A protein surface that mixes an aromatic ring, small aliphatic side chains and polar groups poses a chemical problem: a binder has to cover the greasy parts while compensating any polar group it takes away from water. The target here, a thioredoxin domain-containing protein, presents such a surface to an 89-residue helical minibinder.

Target sequence: MKVLKFGAVWCTGCIVMKPIWAEIEEEIPELKAEYFDYDENPEEIKKWDIGDEIPVFIFLDKEGKEFNRVVGQRSKEELVKFVKENLQK

Starting binder: SARARRRRLKEELVRRFRRVAEGLDGDLRRRYEERIRELERVPEDSEEAESLLRHLEDALDQLGDPELLEEVFAAALAHHRRRVAEANQ

In silico complex, binder last:
């Protein structure tokens, strides 16, 4: 399982979520994660069909296929539950 | 109307940013005053304005650190200028 995180410096939700993801990744070191700045990565934005609303978190299985995505802020608790339930994907 | 609603929101956000700036001094206060003047000049008659105002409201609601809040204020205004320039192409 891997998470792609899309954010920007002008995006308050993205800023708030950054330390939350840092805690999750520390607690679940098996989770692979990658961050893309919305303004600096137009090809990734196009590839993953990221709209105007950010942050976006895209969850990939072990084959690199998207099986879920989240738009907007979420609690650490909600994300940890989801990640633990799907870690073997 | 949507324009009237945006004008009321903009006026409220200007008041909120002024209250933050009133507690500050020096360079940080001057930067806030510059950003506030820029916000005051944003026309209320577009969807780009709606997006900007929503981002600024989120920042005021969620960010307590005045230095970080100013950075997001500046970044949101810069992002808005880019969107307006693109829409006019």
């Amino acid at each position: 399982m891997k998470v792609l995180k899309f954010g920007a410096v002008w995006c308050t939700g993205c800023i708030v979520m950054k330390p939350i993801w840092a805690e999750i990744e520390e607690e679940i070191p098996e989770l692979k994660a990658e961050y893309f700045d919305y303004d600096e990565n137009p090809e990734e934005i196009k590839k993953w069909d990221i709209g105007d609303e950010i942050p976006v978190f895209i969850f990939l299985d072990k084959e690199g296929k998207e099986f879920n995505r989240v738009v907007g802020q979420r609690s650490k608790e909600e994300l940890v539950k989801f990640v633990k339930e799907n870690l073997q994907k | 109307s949507a324009r009237a609603r945006r004008r009321r929101l903009k006026e409220e956000l200007v008041r909120r940013f002024r209250r933050v700036a009133e507690g500050l001094d020096g360079d940080l206060r001057r930067r806030y005053e510059e950003r506030i003047r820029e916000l005051e000049r944003v026309p209320e008659d577009s969807e780009e304005a709606e997006s900007l105002l929503r981002h600024l409201e989120d920042a005021l609601d969620q960010l307590g650190d005045p230095e970080l809040l100013e950075e997001v204020f500046a970044a949101a205004l810069a992002h808005h200028r880019r969107r307006v320039a693109e829409a006019n192409q």

At the outset, the binder's helix 3 lays His55 against target Trp10, while the Ala59 backbone hydrogen-bonds to target Thr12. Binder Gln62 and Leu63 also rest on that threonine, and Gln62 hydrogen-bonds to target Gln73. From helix 4, Ala75 meets target Val9 and Trp10, His79 leans on the same tryptophan, and Arg82 forms a salt bridge with target Asp39.

All structures and effects on binding described here are computed with a model, and none is measured. Each candidate makes changes to the incumbent, the best binder so far, and is compared with it.

## Candidate 1

What happens with Glu11Arg in helix 1 and His55Asn in helix 3?

Prediction: The candidate far outperforms the starting design in silico and becomes the incumbent, carrying both changes forward. Where histidine lay against target Trp10, Asn55 hydrogen-bonds to the backbone of target Trp10 and Thr12, with further bonds to Thr12 from its side chain and backbone. Binder Asp58 and Ala59 now rest on Thr12, although Ala59 loses its hydrogen bond and Gln62 its contact there. A short amide suits exposed backbone, and binder position 11 has no lasting target contact, so Asn55 is the likelier cause, though it is not tested alone.

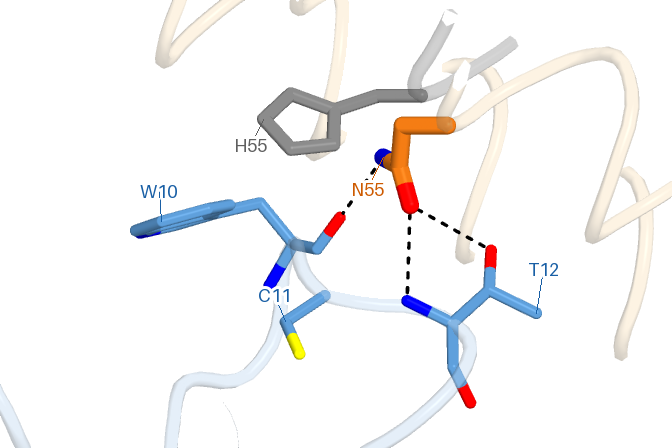
His55Asn beside target Trp10, Cys11 and Thr12, with the old side chain in gray, the new one in orange and target residues in blue. In every panel, a dashed line is a polar contact in that particular model; the text counts only contacts that most of the models share.

## Candidate 2

How do two hydrophobic replacements fare, Gln62Met in helix 3 and His79Leu in helix 4?

Prediction: The pair ranks far lower, and the model cannot place the binder reliably. In the incumbent, Gln62 lies against target Val16 and hydrogen-bonds to target Gln73, while His79 contacts target Trp10. Methionine lacks the amide and leucine the flat ring, and either loss could matter.

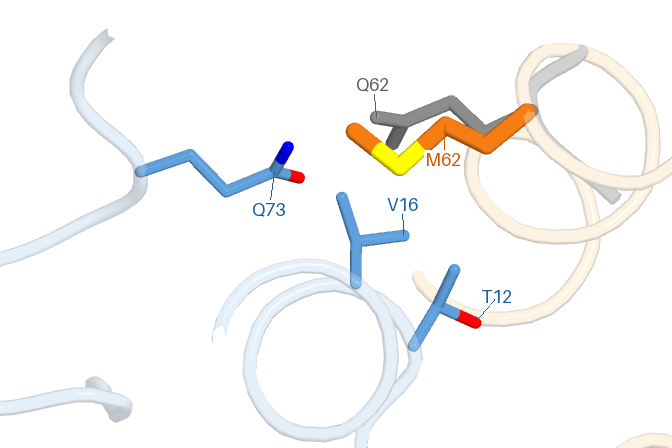
Gln62Met laid onto the incumbent's pose, near target Thr12, Val16 and Gln73.

## Candidate 3

What if helix 4 takes both Val72Ala and His79Arg?

Prediction: The candidate underperforms in silico. Arg79 still lies against target Trp10, but Ala72 only grazes target Ile15, whereas valine also grazed Trp10 and Thr12. Binder Asn55 loses some of its hydrogen bonding to target Thr12, and Ala59 its contact there. New contacts from binder Gln62 to Thr12 and binder Leu63 to Ile15 apparently do not compensate.

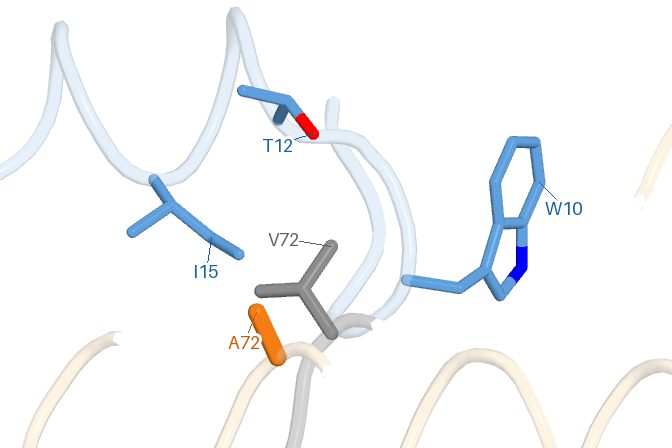
Val72Ala beside target Trp10, Thr12 and Ile15.

## Candidate 4

What do the rings introduced by Asp58His and Val72Tyr do?

Prediction: Their predicted effect is strongly negative, with no dependable bound arrangement. The incumbent's Asp58 rests on target Thr12, and its Val72 sits at the edge of target Trp10, Thr12 and Ile15. The rings may be too bulky for these spaces, but their effects cannot be separated.

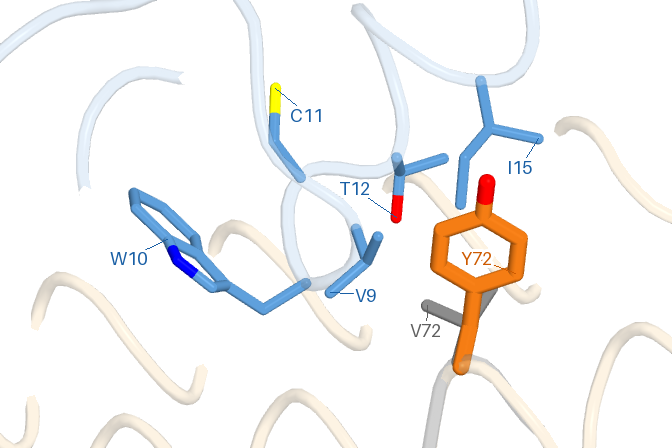
Val72Tyr laid onto the incumbent's pose, near target Trp10, Thr12 and Ile15.

## Candidate 5

How does Asp58Ser fare alongside Leu63Trp, in the loop after helix 3?

Prediction: This candidate ranks far lower, and its position on the target is uncertain. Serine shortens a side chain that contacts target Thr12, while tryptophan greatly enlarges one that only brushes target Val16. Lost contact and crowding are both possible explanations.

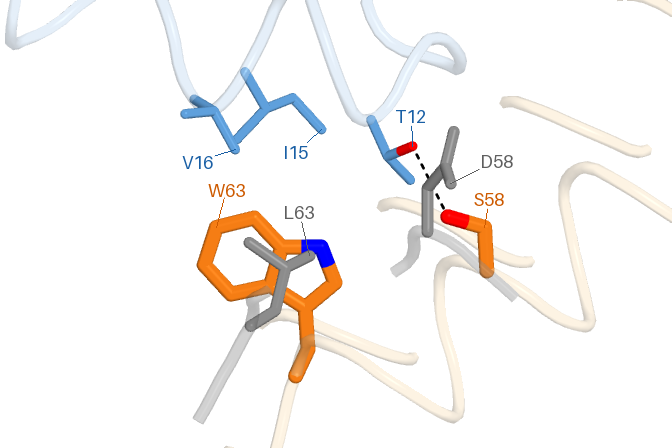
Leu63Trp and Asp58Ser with target Thr12, Ile15 and Val16.

## Candidate 6

What does Leu63Tyr do on its own?

Prediction: It underperforms by a wide margin in silico, leaving no trustworthy model of the complex. Binder Leu63 has only a glancing contact with target Val16, so lost contact explains little. An aromatic ring may instead disturb the loop joining the two interface helices, which would also fit the tryptophan result.

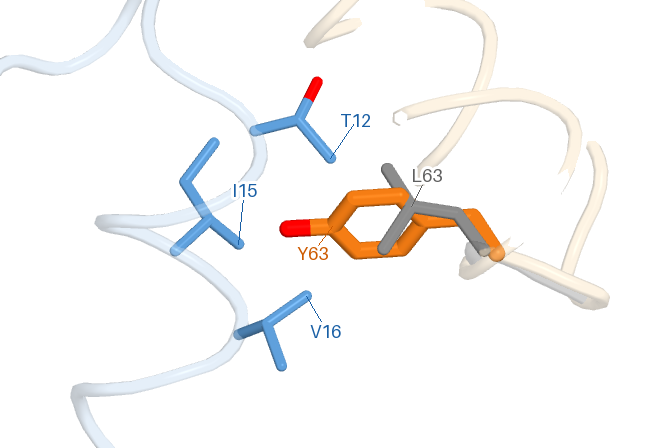
Leu63Tyr laid onto the incumbent's pose, near target Thr12, Ile15 and Val16.

## Candidate 7

What follows when His79Glu puts a negative charge on helix 4?

Prediction: The design ranks far lower and finds no clear placement. Binder His79 lies against target Trp10, and a carboxylate is probably a poor cover for an indole ring. It may also repel target Asp39.

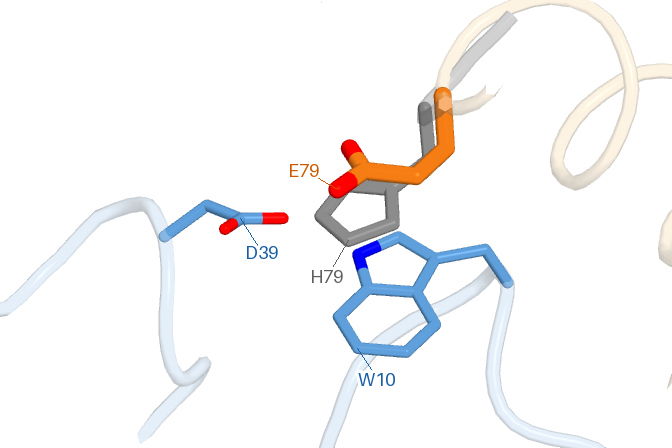
His79Glu with target Trp10 and Asp39.

## Candidate 8

How does Asp58Ser fare when paired with Ala4Met in helix 1?

Prediction: The candidate ranks higher, and both changes enter the incumbent. Ser58 rests on target Thr12 as aspartate did, and binder position 4 has no persistent target contact before or after. The contacts do not explain the gain, though a neutral serine may be easier to bury than a carboxylate. The result also points to Leu63Trp as the likelier problem in candidate 5.

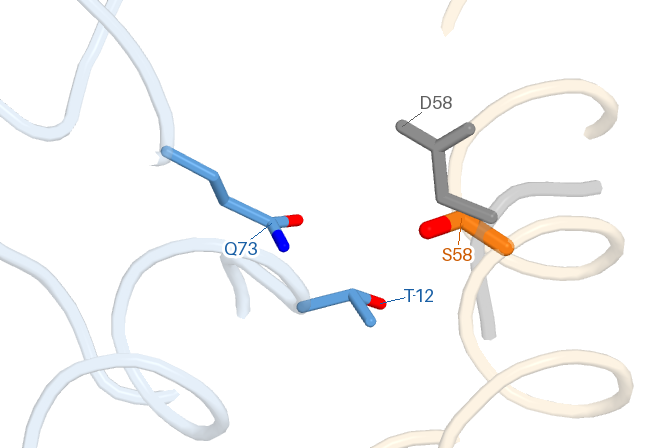
Asp58Ser near target Thr12 and Gln73.

## Candidate 9

What comes of enlarging a helix 4 side chain with Ala76Tyr?

Prediction: The predicted effect is large and negative, and the binder no longer docks convincingly. Binder Ala76 only skims target Trp10. Light contact need not mean spare room, and tyrosine may crowd either the tryptophan or the binder's own helices.

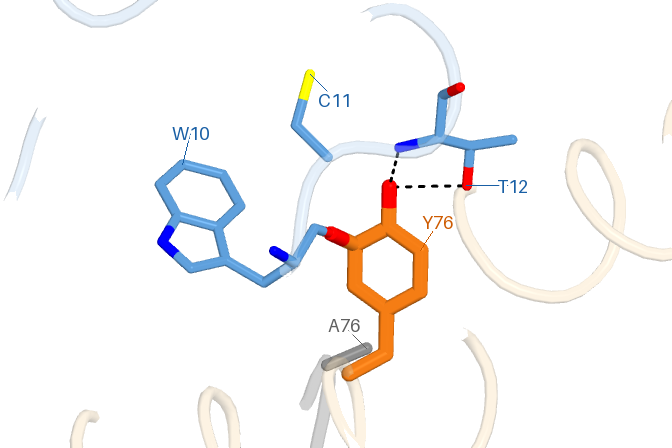
Ala76Tyr beside target Trp10, Cys11 and Thr12.

## Candidate 10

Where does the combination of Gln62Met and Ala75Ile rank?

Prediction: It ranks far below the incumbent, with no reliable complex to inspect. Binder Ala75 already fits against target Val9 and Trp10, so a branched replacement could push helix 4 away. Methionine again removes the amide that bonds to target Gln73, and either change could be responsible.

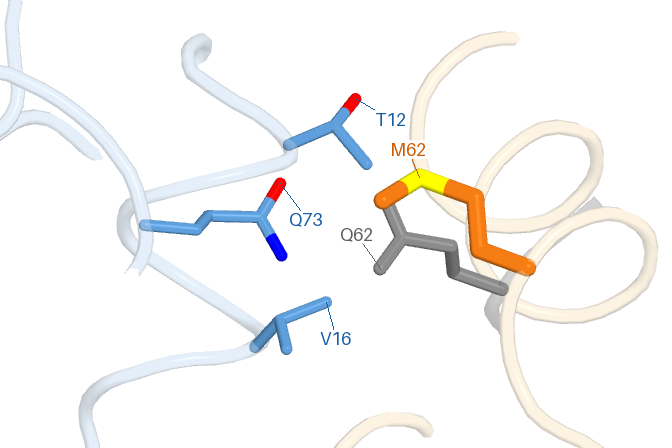
Gln62Met with target Thr12, Val16 and Gln73.

## Candidate 11

What if helix 3 carries Ala59Arg and Gln62His?

Prediction: The candidate greatly underperforms in silico, and the binder shifts on the target. Arg59 keeps alanine's contact with target Thr12 and adds hydrogen bonds to target Thr12 and Gln73, while His62 loses glutamine's contacts. Binder Glu71 and Val72 settle against target Ile15, with Val72 also meeting Thr12. However, binder Asn55 loses its bonds to the target backbone, which suggests that these are worth more than the new contacts.

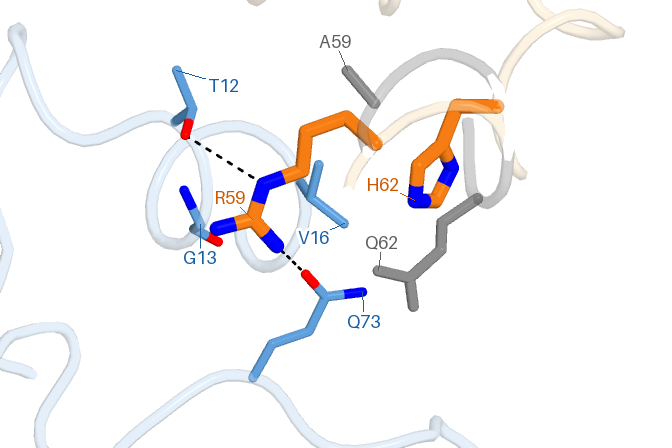
Ala59Arg and Gln62His near target Thr12, Gly13, Val16 and Gln73, with the old binder laid onto the new pose.

## Candidate 12

What is the effect of Asn55Leu together with Ala76Tyr?

Prediction: The effect is strongly negative, and the modelled placement is unreliable. Leucine resembles asparagine in shape, but its side chain cannot hydrogen-bond to target Trp10 or Thr12. Since Ala76Tyr already ranks far lower alone, the cost of leucine remains unknown.

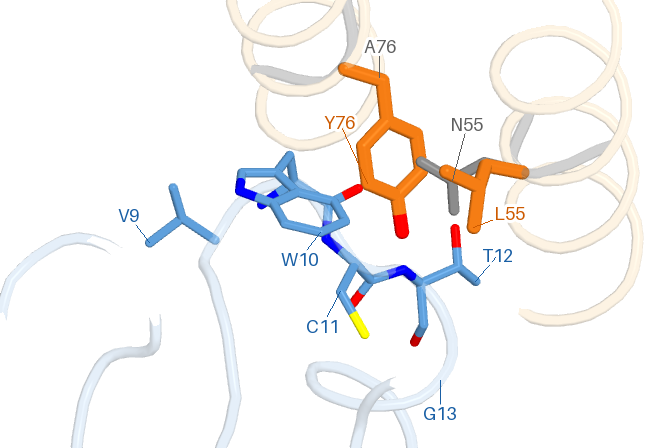
Asn55Leu and Ala76Tyr laid onto the incumbent's pose, beside target Val9 through Gly13.

## Candidate 13

What happens when Asn55His and Ser58Asp restore two starting residues?

Prediction: The design ranks far lower. His55 returns to lying against target Trp10 without asparagine's hydrogen bonds, and Asp58 hardly reaches target Thr12. Binder Ala59 and Gln62 resume their original contacts with that threonine. Because binder Met4 and Arg11 are still present, those distant changes seem unable to sustain the earlier gains by themselves.

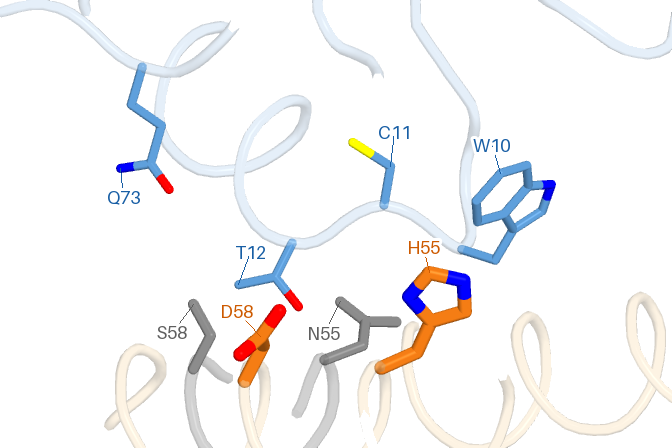
Asn55His and Ser58Asp with target Trp10, Cys11, Thr12 and Gln73.

## Candidate 14

What difference does the extra carbon of Val72Leu make?

Prediction: The candidate outperforms the incumbent in silico and replaces it. Valine only grazed target Trp10, Thr12 and Ile15, whereas Leu72 sits firmly against Trp10 and Ile15. This change stands alone, so the credit is its own. Leucine's longer reach probably closes a hydrophobic gap.

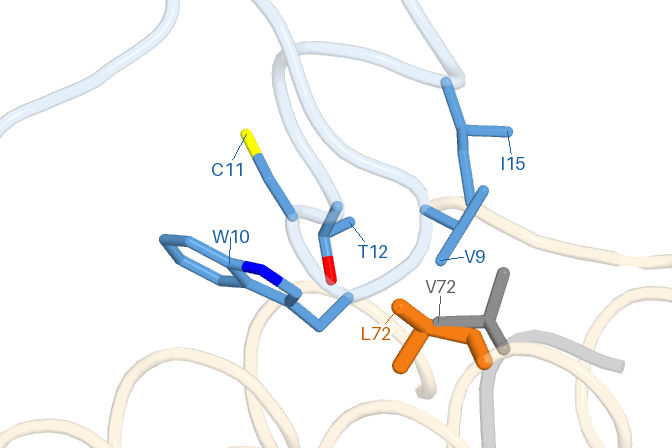
Val72Leu beside target Trp10, Thr12 and Ile15.

## Candidate 15

How does the design respond to Gln62Phe and Ala76Met?

Prediction: It ranks far lower. Met76 makes fuller contact with target Trp10 than alanine did, but Phe62 only brushes target Thr12, Val16 and Gln73, giving up glutamine's hydrogen bond and close fit. Binder Ala59 also loses its contact with Thr12. The losses along helix 3 may outweigh any benefit from methionine.

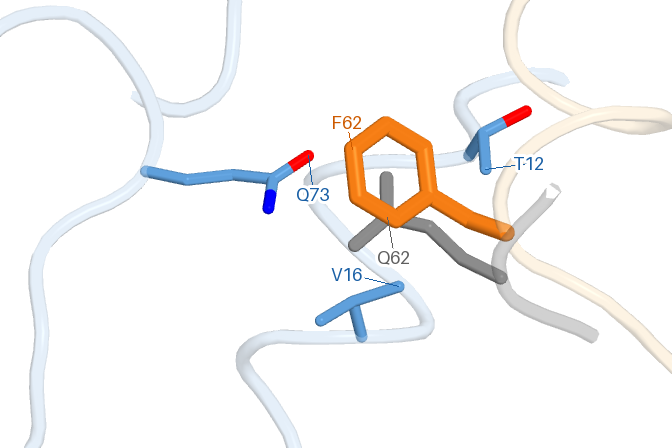
Gln62Phe near target Thr12, Val16 and Gln73.

## Candidate 16

What results from the larger side chains of Ser58Leu and Leu72Phe?

Prediction: The pair underperforms heavily in silico, with no well-defined docking. Binder Ser58 already meets target Thr12, and Leu72 spans target Trp10 and Ile15, so either replacement may overfill its space. Candidate 4 also has an aromatic residue at binder position 72, but neither candidate isolates it.

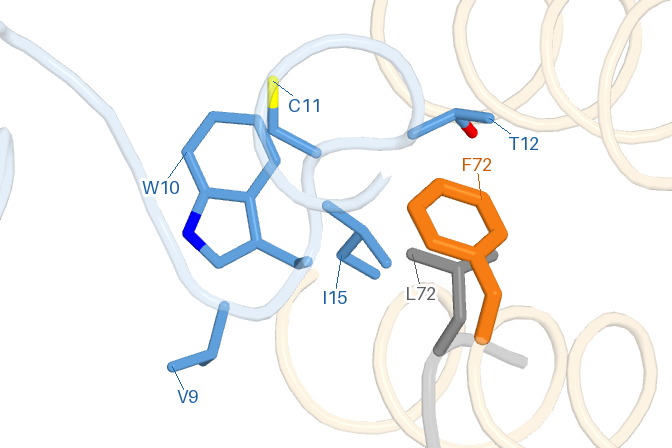
Leu72Phe beside target Trp10, Thr12 and Ile15.

## Candidate 17

How do Asn55Asp and Ala59Thr, a helical turn apart, affect the design?

Prediction: Their predicted effect is sharply negative, and the binding geometry is unresolved. Aspartate has asparagine's shape but adds a charge and lacks the amide donor, which may spoil bonding to the target backbone. Threonine adds a branch where binder Ala59 already presses against target Thr12, and could also contribute.

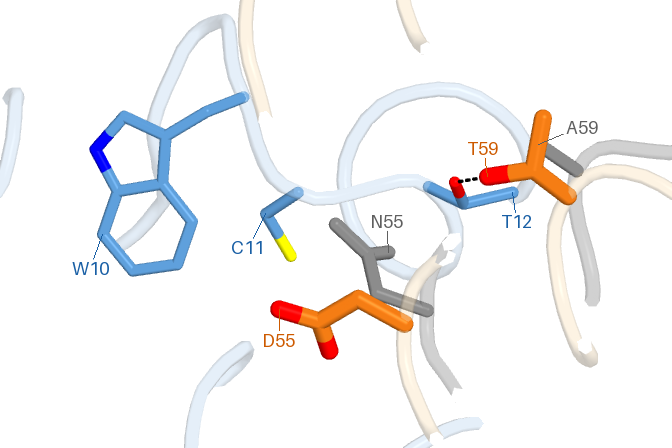
Asn55Asp and Ala59Thr with target Trp10, Cys11 and Thr12.

## Candidate 18

What does Asn55Arg do as a single change?

Prediction: It ranks far lower. Arg55 lies against target Trp10 and still bonds to that residue's backbone, and its own backbone still bonds to target Thr12. Asparagine's side-chain bonds to Thr12 are gone, however. A long, charged side chain apparently cannot reproduce the compact amide's geometry.

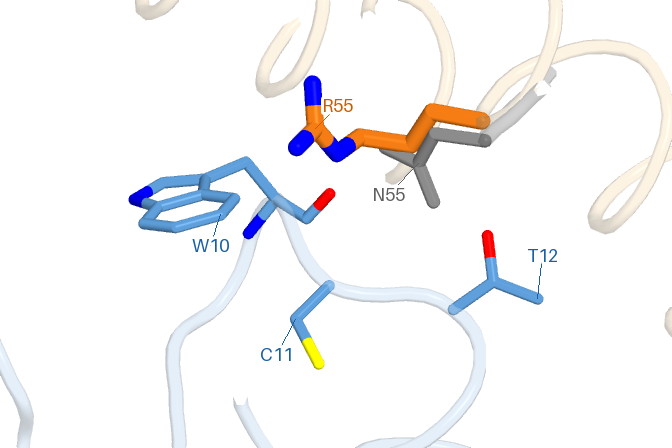
Asn55Arg beside target Trp10, Cys11 and Thr12.

## Candidate 19

What if helix 4 takes Leu72Ile and His79Leu?

Prediction: The candidate underperforms by a large margin in silico and cannot be positioned with confidence. Isoleucine branches nearer the backbone and may not span target Trp10 and Ile15 as leucine does. His79Leu also removes a ring from beside Trp10, so the cause remains ambiguous.

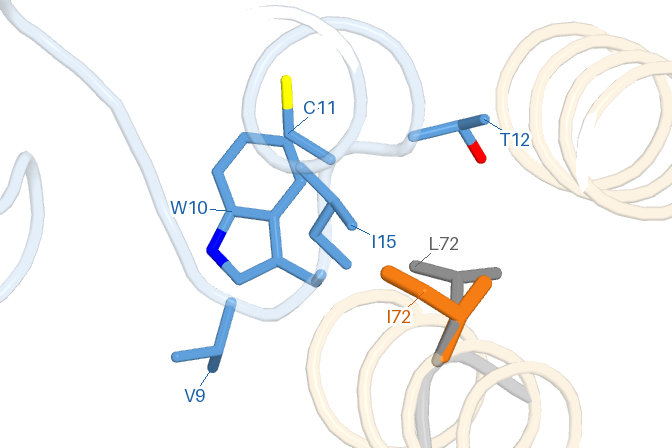
Leu72Ile laid onto the incumbent's pose, near target Trp10, Thr12 and Ile15.

## The resulting design

The best design overall is candidate 14, which carries Ala4Met, Glu11Arg, His55Asn, Asp58Ser and Val72Leu. It ranks far higher than the start, and its interface is predicted with confidence.

Final binder: SARMRRRRLKRELVRRFRRVAEGLDGDLRRRYEERIRELERVPEDSEEAESLLRNLESALDQLGDPELLEELFAAALAHHRRRVAEANQ

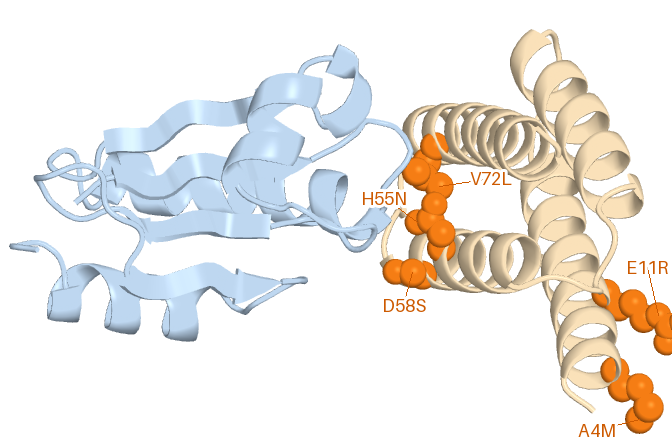
The whole final complex, with the target in pale blue, the binder in pale orange and side chains that differ from the start as orange spheres.

The predictions favor a binder that hydrogen-bonds to the target backbone at Trp10 and Thr12 and surrounds the tryptophan with closely fitted side chains. On binder helix 3, this means asparagine at 55, small residues such as Ser58 and Ala59 against target Thr12, and Gln62 reaching target Val16 and Gln73, although that glutamine is only ever replaced alongside another change.

On helix 4, they favor leucine at 72 to bridge target Trp10 and Ile15, small residues at 75 and 76, and histidine at 79 against the tryptophan. Binder Leu68 on target Ile15 and the salt bridge from binder Arg82 to target Asp39 complete the modelled interface, though neither is tested by a change.

The clearest things to avoid in the binder are arginine at 55, glutamate at 79 and tyrosine at 63 or 76. Paired changes also caution against extra bulk at 58, 59 and 75, aromatic rings at 72, and new contacts gained at the expense of Asn55's hydrogen bonds.